Designing a helical minibinder against a clostridial cupin protein

The chemical problem at this site was how to cover a stretch of beta sheet rich in aromatic and aliphatic side chains. Such a surface offers plenty of nonpolar area but few polar groups to fix a partner's position, and a helix lying across it must match its contours with side chains alone. The target was a cupin domain-containing protein from Clostridia, possibly a single domain of it, and the binder was a 65-residue miniprotein. All structures and binding effects here were computed, not measured, and may be mistaken.

Target sequence: MELKTRFSTDTAHKAHQDTILASDVLPAGMKAPFDHAWGYLDAPGEMEYHKHNKEEVYFFFQGDGFVRIDGEEIPVTVGDVVRIPPDAMHTVVNRKHQKLLWAALWWPVTE

Starting binder sequence: SSGLSDEQILAMIEVILSLALGIGSEVFRLYKRTFRSFIEKNYGDNPKMKKRFEEIIEELEKEDQ

Co-folded model of the target and the binder:
């Protein structure tokens, strides 16, 4: 079993109406108690602005940028963690010609 | 409630720390500090969770050597 993985643009695919690159965080076939994806922007741009009824958290691993949640922008850099409230409109914004890399983990809302 | 059990929270922590270790030791140390703080704040009176967290750290640090 592979114990370590790393984001690679070679295995990444377009996601969110082709606004970002994404790939699985965990190896294929590995089960986890949450859904997961890497997100990646390498130039000025932003992810499709969207919402879903899920608990979600972003962890930033490279670069600096912003998370916009319901119209408010929060600056982020490596080491920052941002909770995305269920049903909040959100996106990730890169304003530089740089690599901006984050991991998203999400799971169903419970009462 | 986040809807995650204690075991699911530990799984999340381990995944993120493993990813951070793959990026580099500085990112790993940042997230180690973040999660140590989280465990103390939210599980400070829970010896089992604190022990499990430190075991994750120990295992990952052994693998990095």
């Amino acid at each position: 079993m592979e114990l370590k993985t790393r984001f690679s643009t070679d295995t990444a695919h377009k996601a969110h109406q082709d606004t970002i690159l994404a790939s699985d965080v965990l190896p294929a076939g590995m089960k986890a108690p949450f859904d997961h994806a890497w997100g990646y922007l390498d130039a000025p741009g932003e992810m499709e602005y969207h919402k879903h009824n899920k608990e979600e958290v972003y962890f930033f691993f490279q670069g600096d940028g912003f998370v916009r949640i319901d119209g408010e922008e929060i600056p982020v850099t490596v080491g920052d963690v941002v909770r995305i409230p269920p049903d909040a409109m959100h996106t990730v914004v890169n304003r530089k010609h740089q690599k901006l890399l984050w991991a998203a983990l999400w799971w169903p809302v419970t009462e | 409630s986040s809807g995650l059990s204690d075991e699911q929270i530990l799984a999340m922590i381990e995944v993120i720390l493993s990813l951070a270790l793959g990026i580099g030791s500085e990112v790993f140390r940042l997230y180690k500090r973040t999660f140590r703080s989280f465990i103390e704040k939210n599980y400070g009176d829970n010896p089992k969770m604190k022990k499990r967290f430190e075991e994750i750290i120990e295992e990952l640090e052994k693998e990095d050597q």

In the starting model, the binder's first helix lay across the target's Phe34, Phe59, Phe61 and Leu105, its second helix ran by the target's Val78 and Gly79, and its N-terminal loop met the target's Trp107. Each trial was compared with the current lead, initially this starting design. Changed residues always belong to the binder.

Trial 1. Changing leucine 30 to tyrosine was computed to be strongly unfavorable. Leu30, in the second helix, had rested against the target's Gly79, and the tyrosine did the same without finding another partner. The contacts alone did not explain so large a penalty, though a rigid ring may have been harder to accommodate against the backbone of a glycine. Leucine stayed.

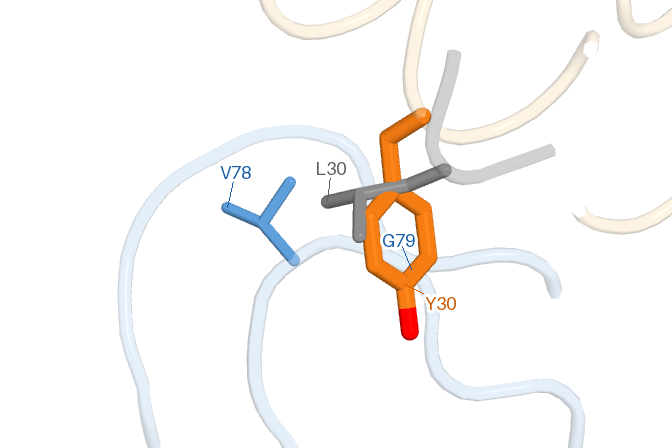
Leucine 30 to tyrosine near the target's Val78 and Gly79, with the old side chain in gray, the new one in orange and target residues in blue. Dashes in these pictures mark polar contacts in a single prediction; the discussion ignores those that don't recur across predictions.

Trial 2. Tyrosine 31 to phenylalanine was computed to be unfavorable. In the second helix, Tyr31 had set its ring against the target's Phe59, Phe61 and Gly79 while hydrogen bonding to the backbone of Phe60 and Asp80. Phenylalanine kept the ring contacts and added the target's Val81, but had no hydroxyl for the hydrogen bonds, and the binder's Met12 also lost the target's Val57. The hydroxyl probably helped to position the ring on an otherwise greasy surface, and tyrosine was retained.

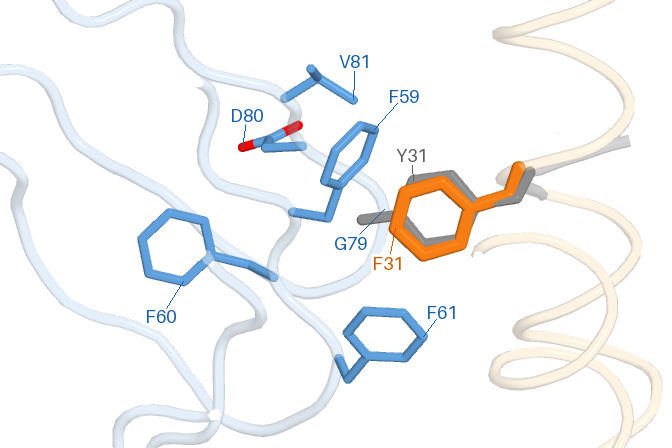
Tyrosine 31 to phenylalanine, with the target's Phe59, Phe60, Phe61, Gly79, Asp80 and Val81.

Trial 3. For methionine 12 to glutamine, the computed effect was highly unfavorable. Met12 had reached from the first helix into a patch formed by the target's Phe34, Val57, Phe59, Leu105 and Trp107. With glutamine, the binder could no longer be placed reliably. The two side chains are similar in length, so the likely problem was polarity: an amide buried among hydrophobic groups gives up water and gets little back. The current lead kept Met12.

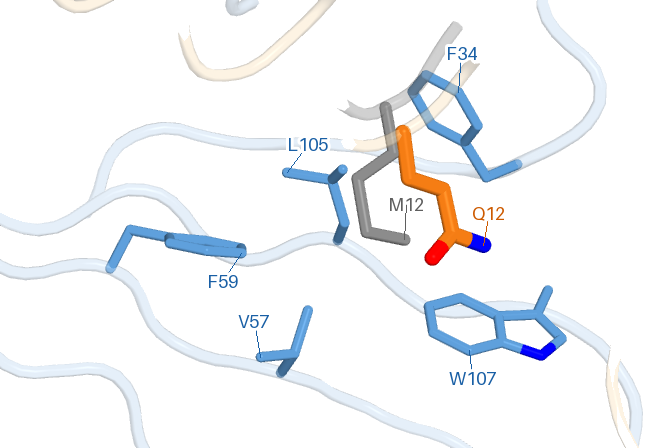
Methionine 12 to glutamine, with the target's Phe34, Val57, Phe59, Leu105 and Trp107.

Trial 4. Replacing tyrosine 31 with serine was computed to be very unfavorable. The model gave no trustworthy arrangement of the complex, so there were no new contacts to read. Serine has a hydroxyl, but presumably held it too close to the helix to reach the target's backbone, and it had no ring to cover the target's Phe59 and Phe61. The change was dropped.

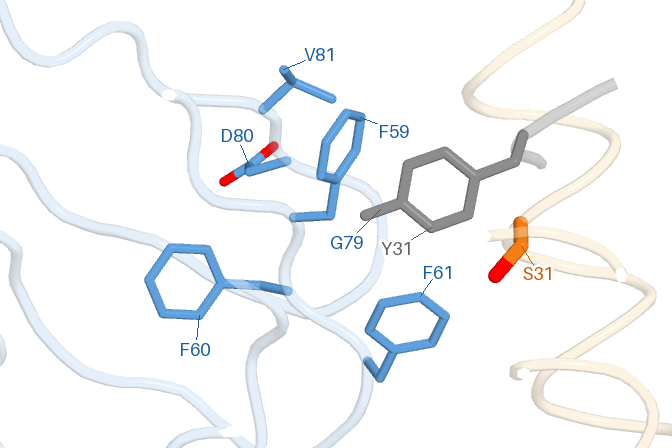
Tyrosine 31 to serine, shown with the target's Phe59 to Phe61 and Gly79 to Val81.

Trial 5. Serine 2 to leucine and glycine 22 to tyrosine, made together, were computed to be strongly unfavorable. In the binder's opening loop, Leu2 kept the backbone hydrogen bond to the target's Trp107 and added nonpolar contact with it. In the first helix, Tyr22 leaned on the target's Lys4 and Arg6, replacing the glycine's backbone hydrogen bond to Arg6. Meanwhile the binder's Met12 lost the target's Phe34 and Val57. Peripheral contact may have come at the expense of the central fit, but neither change could be blamed individually, and neither was kept.

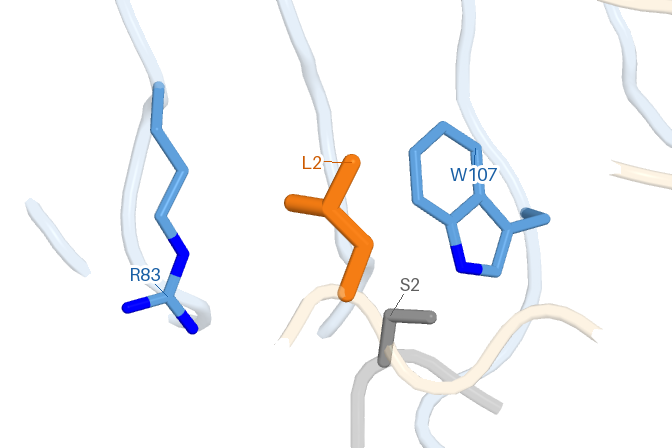
Serine 2 to leucine, with the target's Arg83 and Trp107.

Trial 6. The pairing of serine 2 to glutamine with isoleucine 16 to methionine was computed to be highly unfavorable. Gln2 lost the backbone hydrogen bond to the target's Trp107 and only grazed Thr110. Met16, in the first helix, touched the target's Phe59, Phe61 and Leu105 just as isoleucine had. Elsewhere, the binder's Ala11 came away from the target's Pro33, and Met12 from Val57 and Trp107. This suggested that the start of the helix had loosened, through either change or both. The current lead stood.

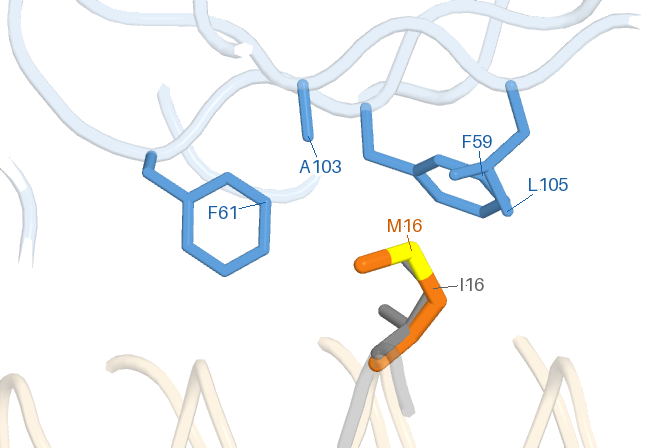
Isoleucine 16 to methionine, with the target's Phe59, Phe61, Ala103 and Leu105.

Trial 7. Alanine 20 to isoleucine was computed to be very unfavorable. Ala20, in the first helix, had only brushed the target's Phe61, and with isoleucine no dependable binding geometry emerged. A light contact need not mean spare room, and the larger side chain may have crowded either the target or the binder's own helices. Alanine remained.

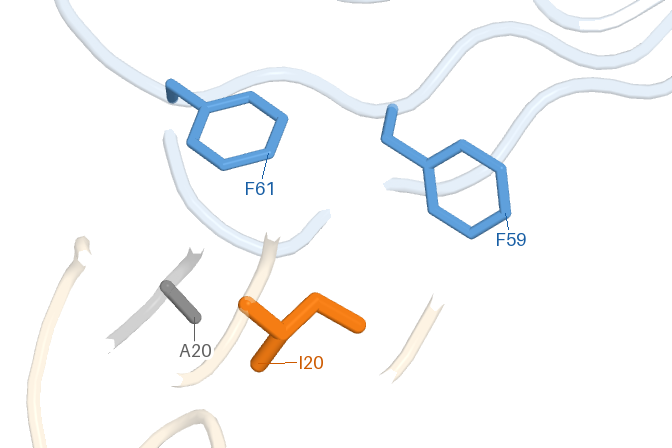
Alanine 20 to isoleucine, near the target's Phe59 and Phe61.

Trial 8. Together, glycine 22 to aspartate and threonine 34 to lysine were computed to be favorable. Asp22 traded the glycine's backbone hydrogen bond to the target's Arg6 for a salt bridge with the target's Lys4. In the second helix, Lys34 settled against the target's Gly79, which threonine had scarcely reached, and the binder's Ser2 gained contact with the target's Trp107. An acid plausibly suited the basic edge of the site, and a longer side chain could span the gap to Gly79, but their contributions were not separated. Both entered the current lead.

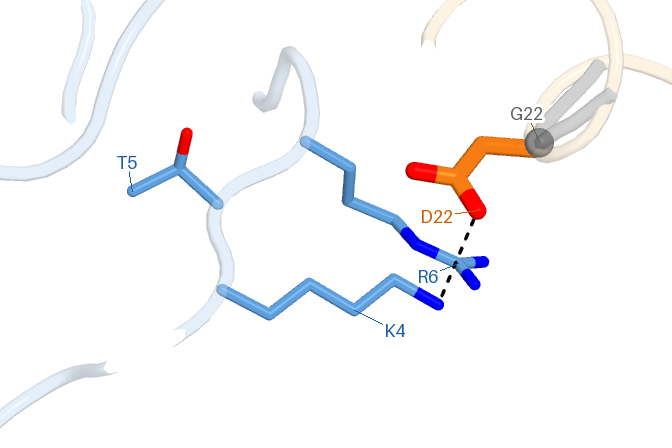
Glycine 22 to aspartate, with the target's Lys4, Thr5 and Arg6.

Trial 9. Isoleucine 23 to phenylalanine was computed to be favorable. At the end of the first helix, isoleucine had touched only the target's Phe61, whereas phenylalanine also reached Trp38 and Leu101. The binder's Ser2 gave up its newly gained contact with the target's Trp107, but the design advanced nonetheless. The broad ring apparently covered a hydrophobic corner that isoleucine had left open, and Phe23 was carried forward.

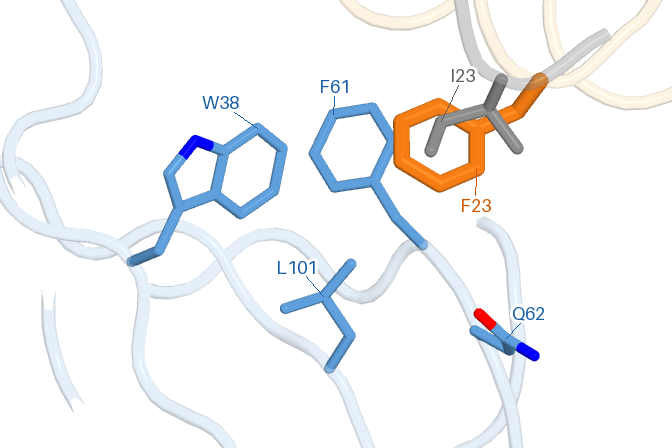
Isoleucine 23 to phenylalanine, with the target's Trp38, Phe61, Gln62 and Leu101.

Trial 10. Turning phenylalanine 23 into proline was computed to be strongly unfavorable. The contacts with the target's Trp38, Phe61 and Leu101 vanished, and proline made no lasting ones of its own. The binder's Asp22 also lost its salt bridge to the target's Lys4, while Leu21 moved against the target's Arg6. Besides removing the aromatic ring, proline probably reshaped the end of the helix, since it restricts the backbone and lacks an amide hydrogen. Phe23 stayed.

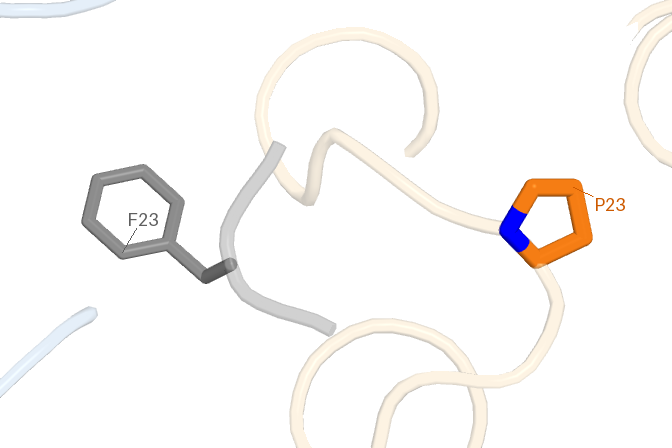
Phenylalanine 23 to proline, with the old binder superimposed on the new pose and no target residue near enough to draw.

Trial 11. With alanine 11 to valine, the computed result was favorable. Ala11, in the first helix, had touched the target's Pro33, and valine kept that contact while extending to the neighboring Phe34. This small increase in nonpolar bulk seemed to fill space against the target's loop without costing contacts elsewhere. Val11 joined the current lead.

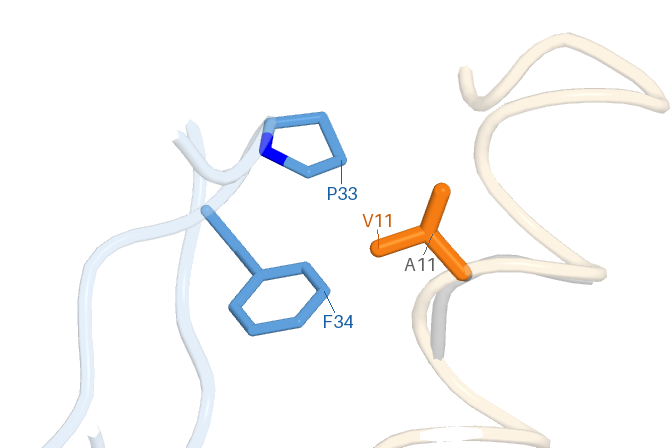
Alanine 11 to valine, with the target's Pro33 and Phe34.

Trial 12. Phenylalanine 23 to alanine, combined with phenylalanine 35 to asparagine, was computed to be highly unfavorable. Ala23 lost the target's Trp38 and Leu101 and only skimmed Phe61. In the second helix, Phe35 had lain against the target's Phe59, but asparagine held no persistent contact. The binder's Met12 lost Phe59 too, although Val27 picked up the target's Phe61. Removing both rings likely left much of the aromatic surface poorly covered, with each change's share unknown. Both phenylalanines were retained.

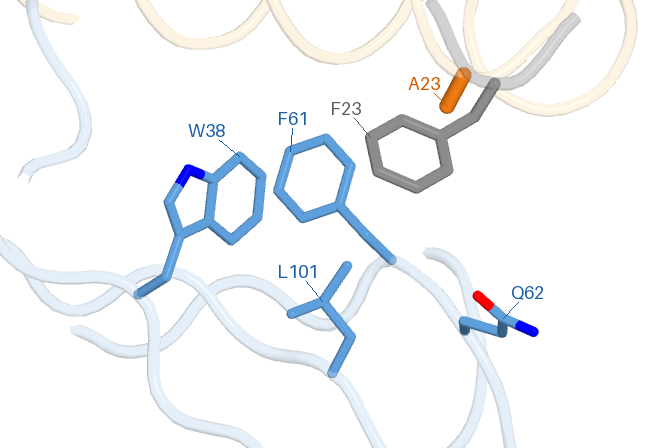
Phenylalanine 23 to alanine, with the target's Trp38, Phe61, Gln62 and Leu101.

Trial 13. Shortening leucine 4 to valine was computed to be unfavorable. Both side chains touched the target's Trp107 from the binder's opening loop, but with valine the binder's Ser2 lost its backbone hydrogen bond to that tryptophan. A new hydrogen bond from the binder's Gln8 to the backbone of the target's Pro33 evidently did not compensate. Leucine's shape may have seated the loop better, and it was kept.

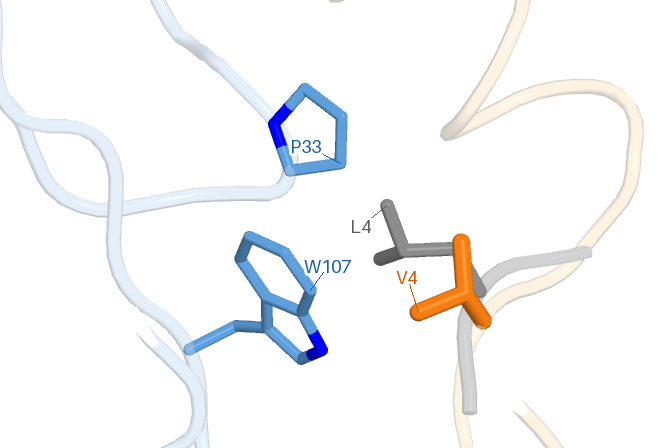
Leucine 4 to valine, with the target's Pro33 and Trp107.

Trial 14. Aspartate 22 to proline plus tyrosine 31 to valine was computed to be very unfavorable, and the binder's position became uncertain. In the current lead, Asp22 paired with the target's Lys4, while Tyr31 touched the target's Phe59, Phe61 and Gly79 and hydrogen bonded to the backbone of Phe60. Proline could supply no charge, and valine had neither ring nor hydroxyl. Either change might have been enough, and both were discarded.

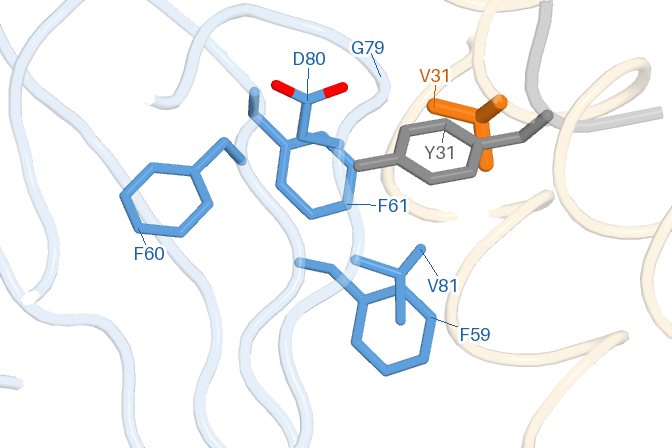
Tyrosine 31 to valine, shown with the target's Phe59 to Phe61 and Gly79 to Val81.

Trial 15. On its own, tyrosine 31 to lysine was computed to be strongly unfavorable. No reliable model of the complex resulted. Lysine is long and can donate hydrogen bonds, but it would have put a flexible, charged chain where a flat ring had met the target's Phe59 and Phe61. The position seemed to need aromatic shape first, with the hydroxyl adding to it. Tyr31 remained.

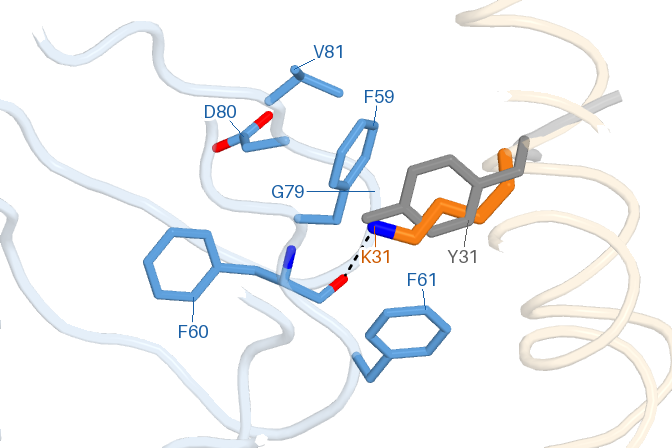
Tyrosine 31 to lysine, with the target's Phe59, Phe60, Phe61, Gly79, Asp80 and Val81.

Trial 16. Leucine 4 to tyrosine together with phenylalanine 23 to isoleucine was computed to be highly unfavorable. Tyr4 still touched the target's Trp107, but the binder's Ser2 lost its backbone hydrogen bond there, as it had with valine. Ile23 kept only the target's Phe61, surrendering Trp38 and Leu101. That reversed the favorable change of trial 9 and probably explained part of the loss, while the tyrosine's own effect was not isolated. Neither change was adopted.

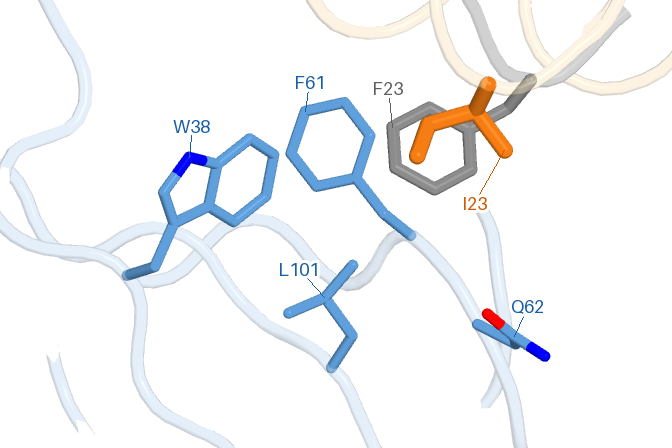
Phenylalanine 23 to isoleucine, with the target's Trp38, Phe61, Gln62 and Leu101.

Trial 17. Changing alanine 20 to leucine was computed to be very unfavorable. Leucine made fuller contact with the target's Phe61 than alanine had, so the contacts did not account for the result. Since isoleucine had also fared badly here, a reasonable inference was that the position had little room for bulk. The current lead kept alanine.

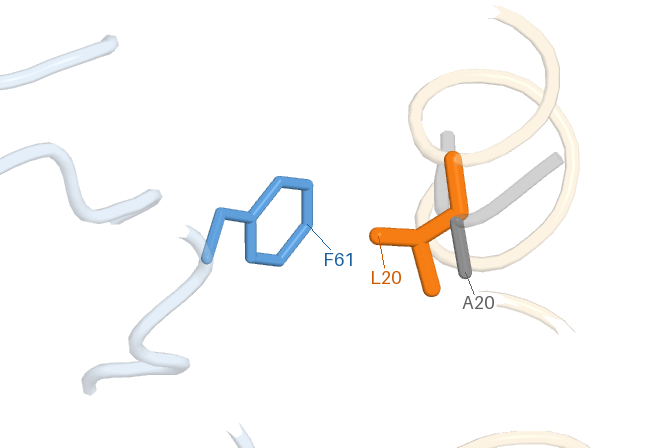
Alanine 20 to leucine, beside the target's Phe61.

The best design overall was the one reached in trial 11, carrying alanine 11 to valine, glycine 22 to aspartate, isoleucine 23 to phenylalanine and threonine 34 to lysine. It was computed to be far more favorable than the start, and its interface was predicted with confidence.

Final binder sequence: SSGLSDEQILVMIEVILSLALDFGSEVFRLYKRKFRSFIEKNYGDNPKMKKRFEEIIEELEKEDQ

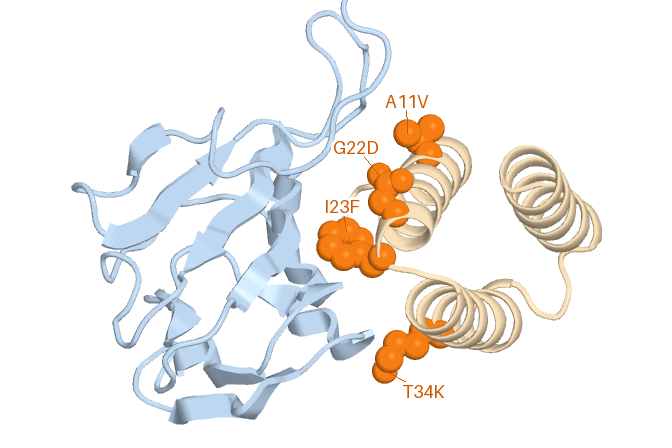
The whole final complex, with the target in pale blue, the binder in pale orange and the side chains that differ from the start as orange spheres.

For this target, the predictions favored a closely fitted hydrophobic face. On the binder, that meant nonpolar Met12 in the patch around the target's Phe34 and Leu105, aromatic Phe23 against Trp38, Phe61 and Leu101, and Tyr31 with its ring on Phe59 and Phe61 and its hydroxyl toward the backbone. The binder's Val15, Ile16, Leu19, Val27 and Phe35 completed that face, although none was tested alone. Around the edges, the predictions favored valine at binder position 11, leucine at 4 and 30, and, as a pair, Asp22 near the target's Lys4 and Lys34 near its Gly79. They argued against a polar amide at binder position 12, bulk at 20, tyrosine at 30 and loss of the ring at 23 or 31, even where a substitute preserved or added some contact.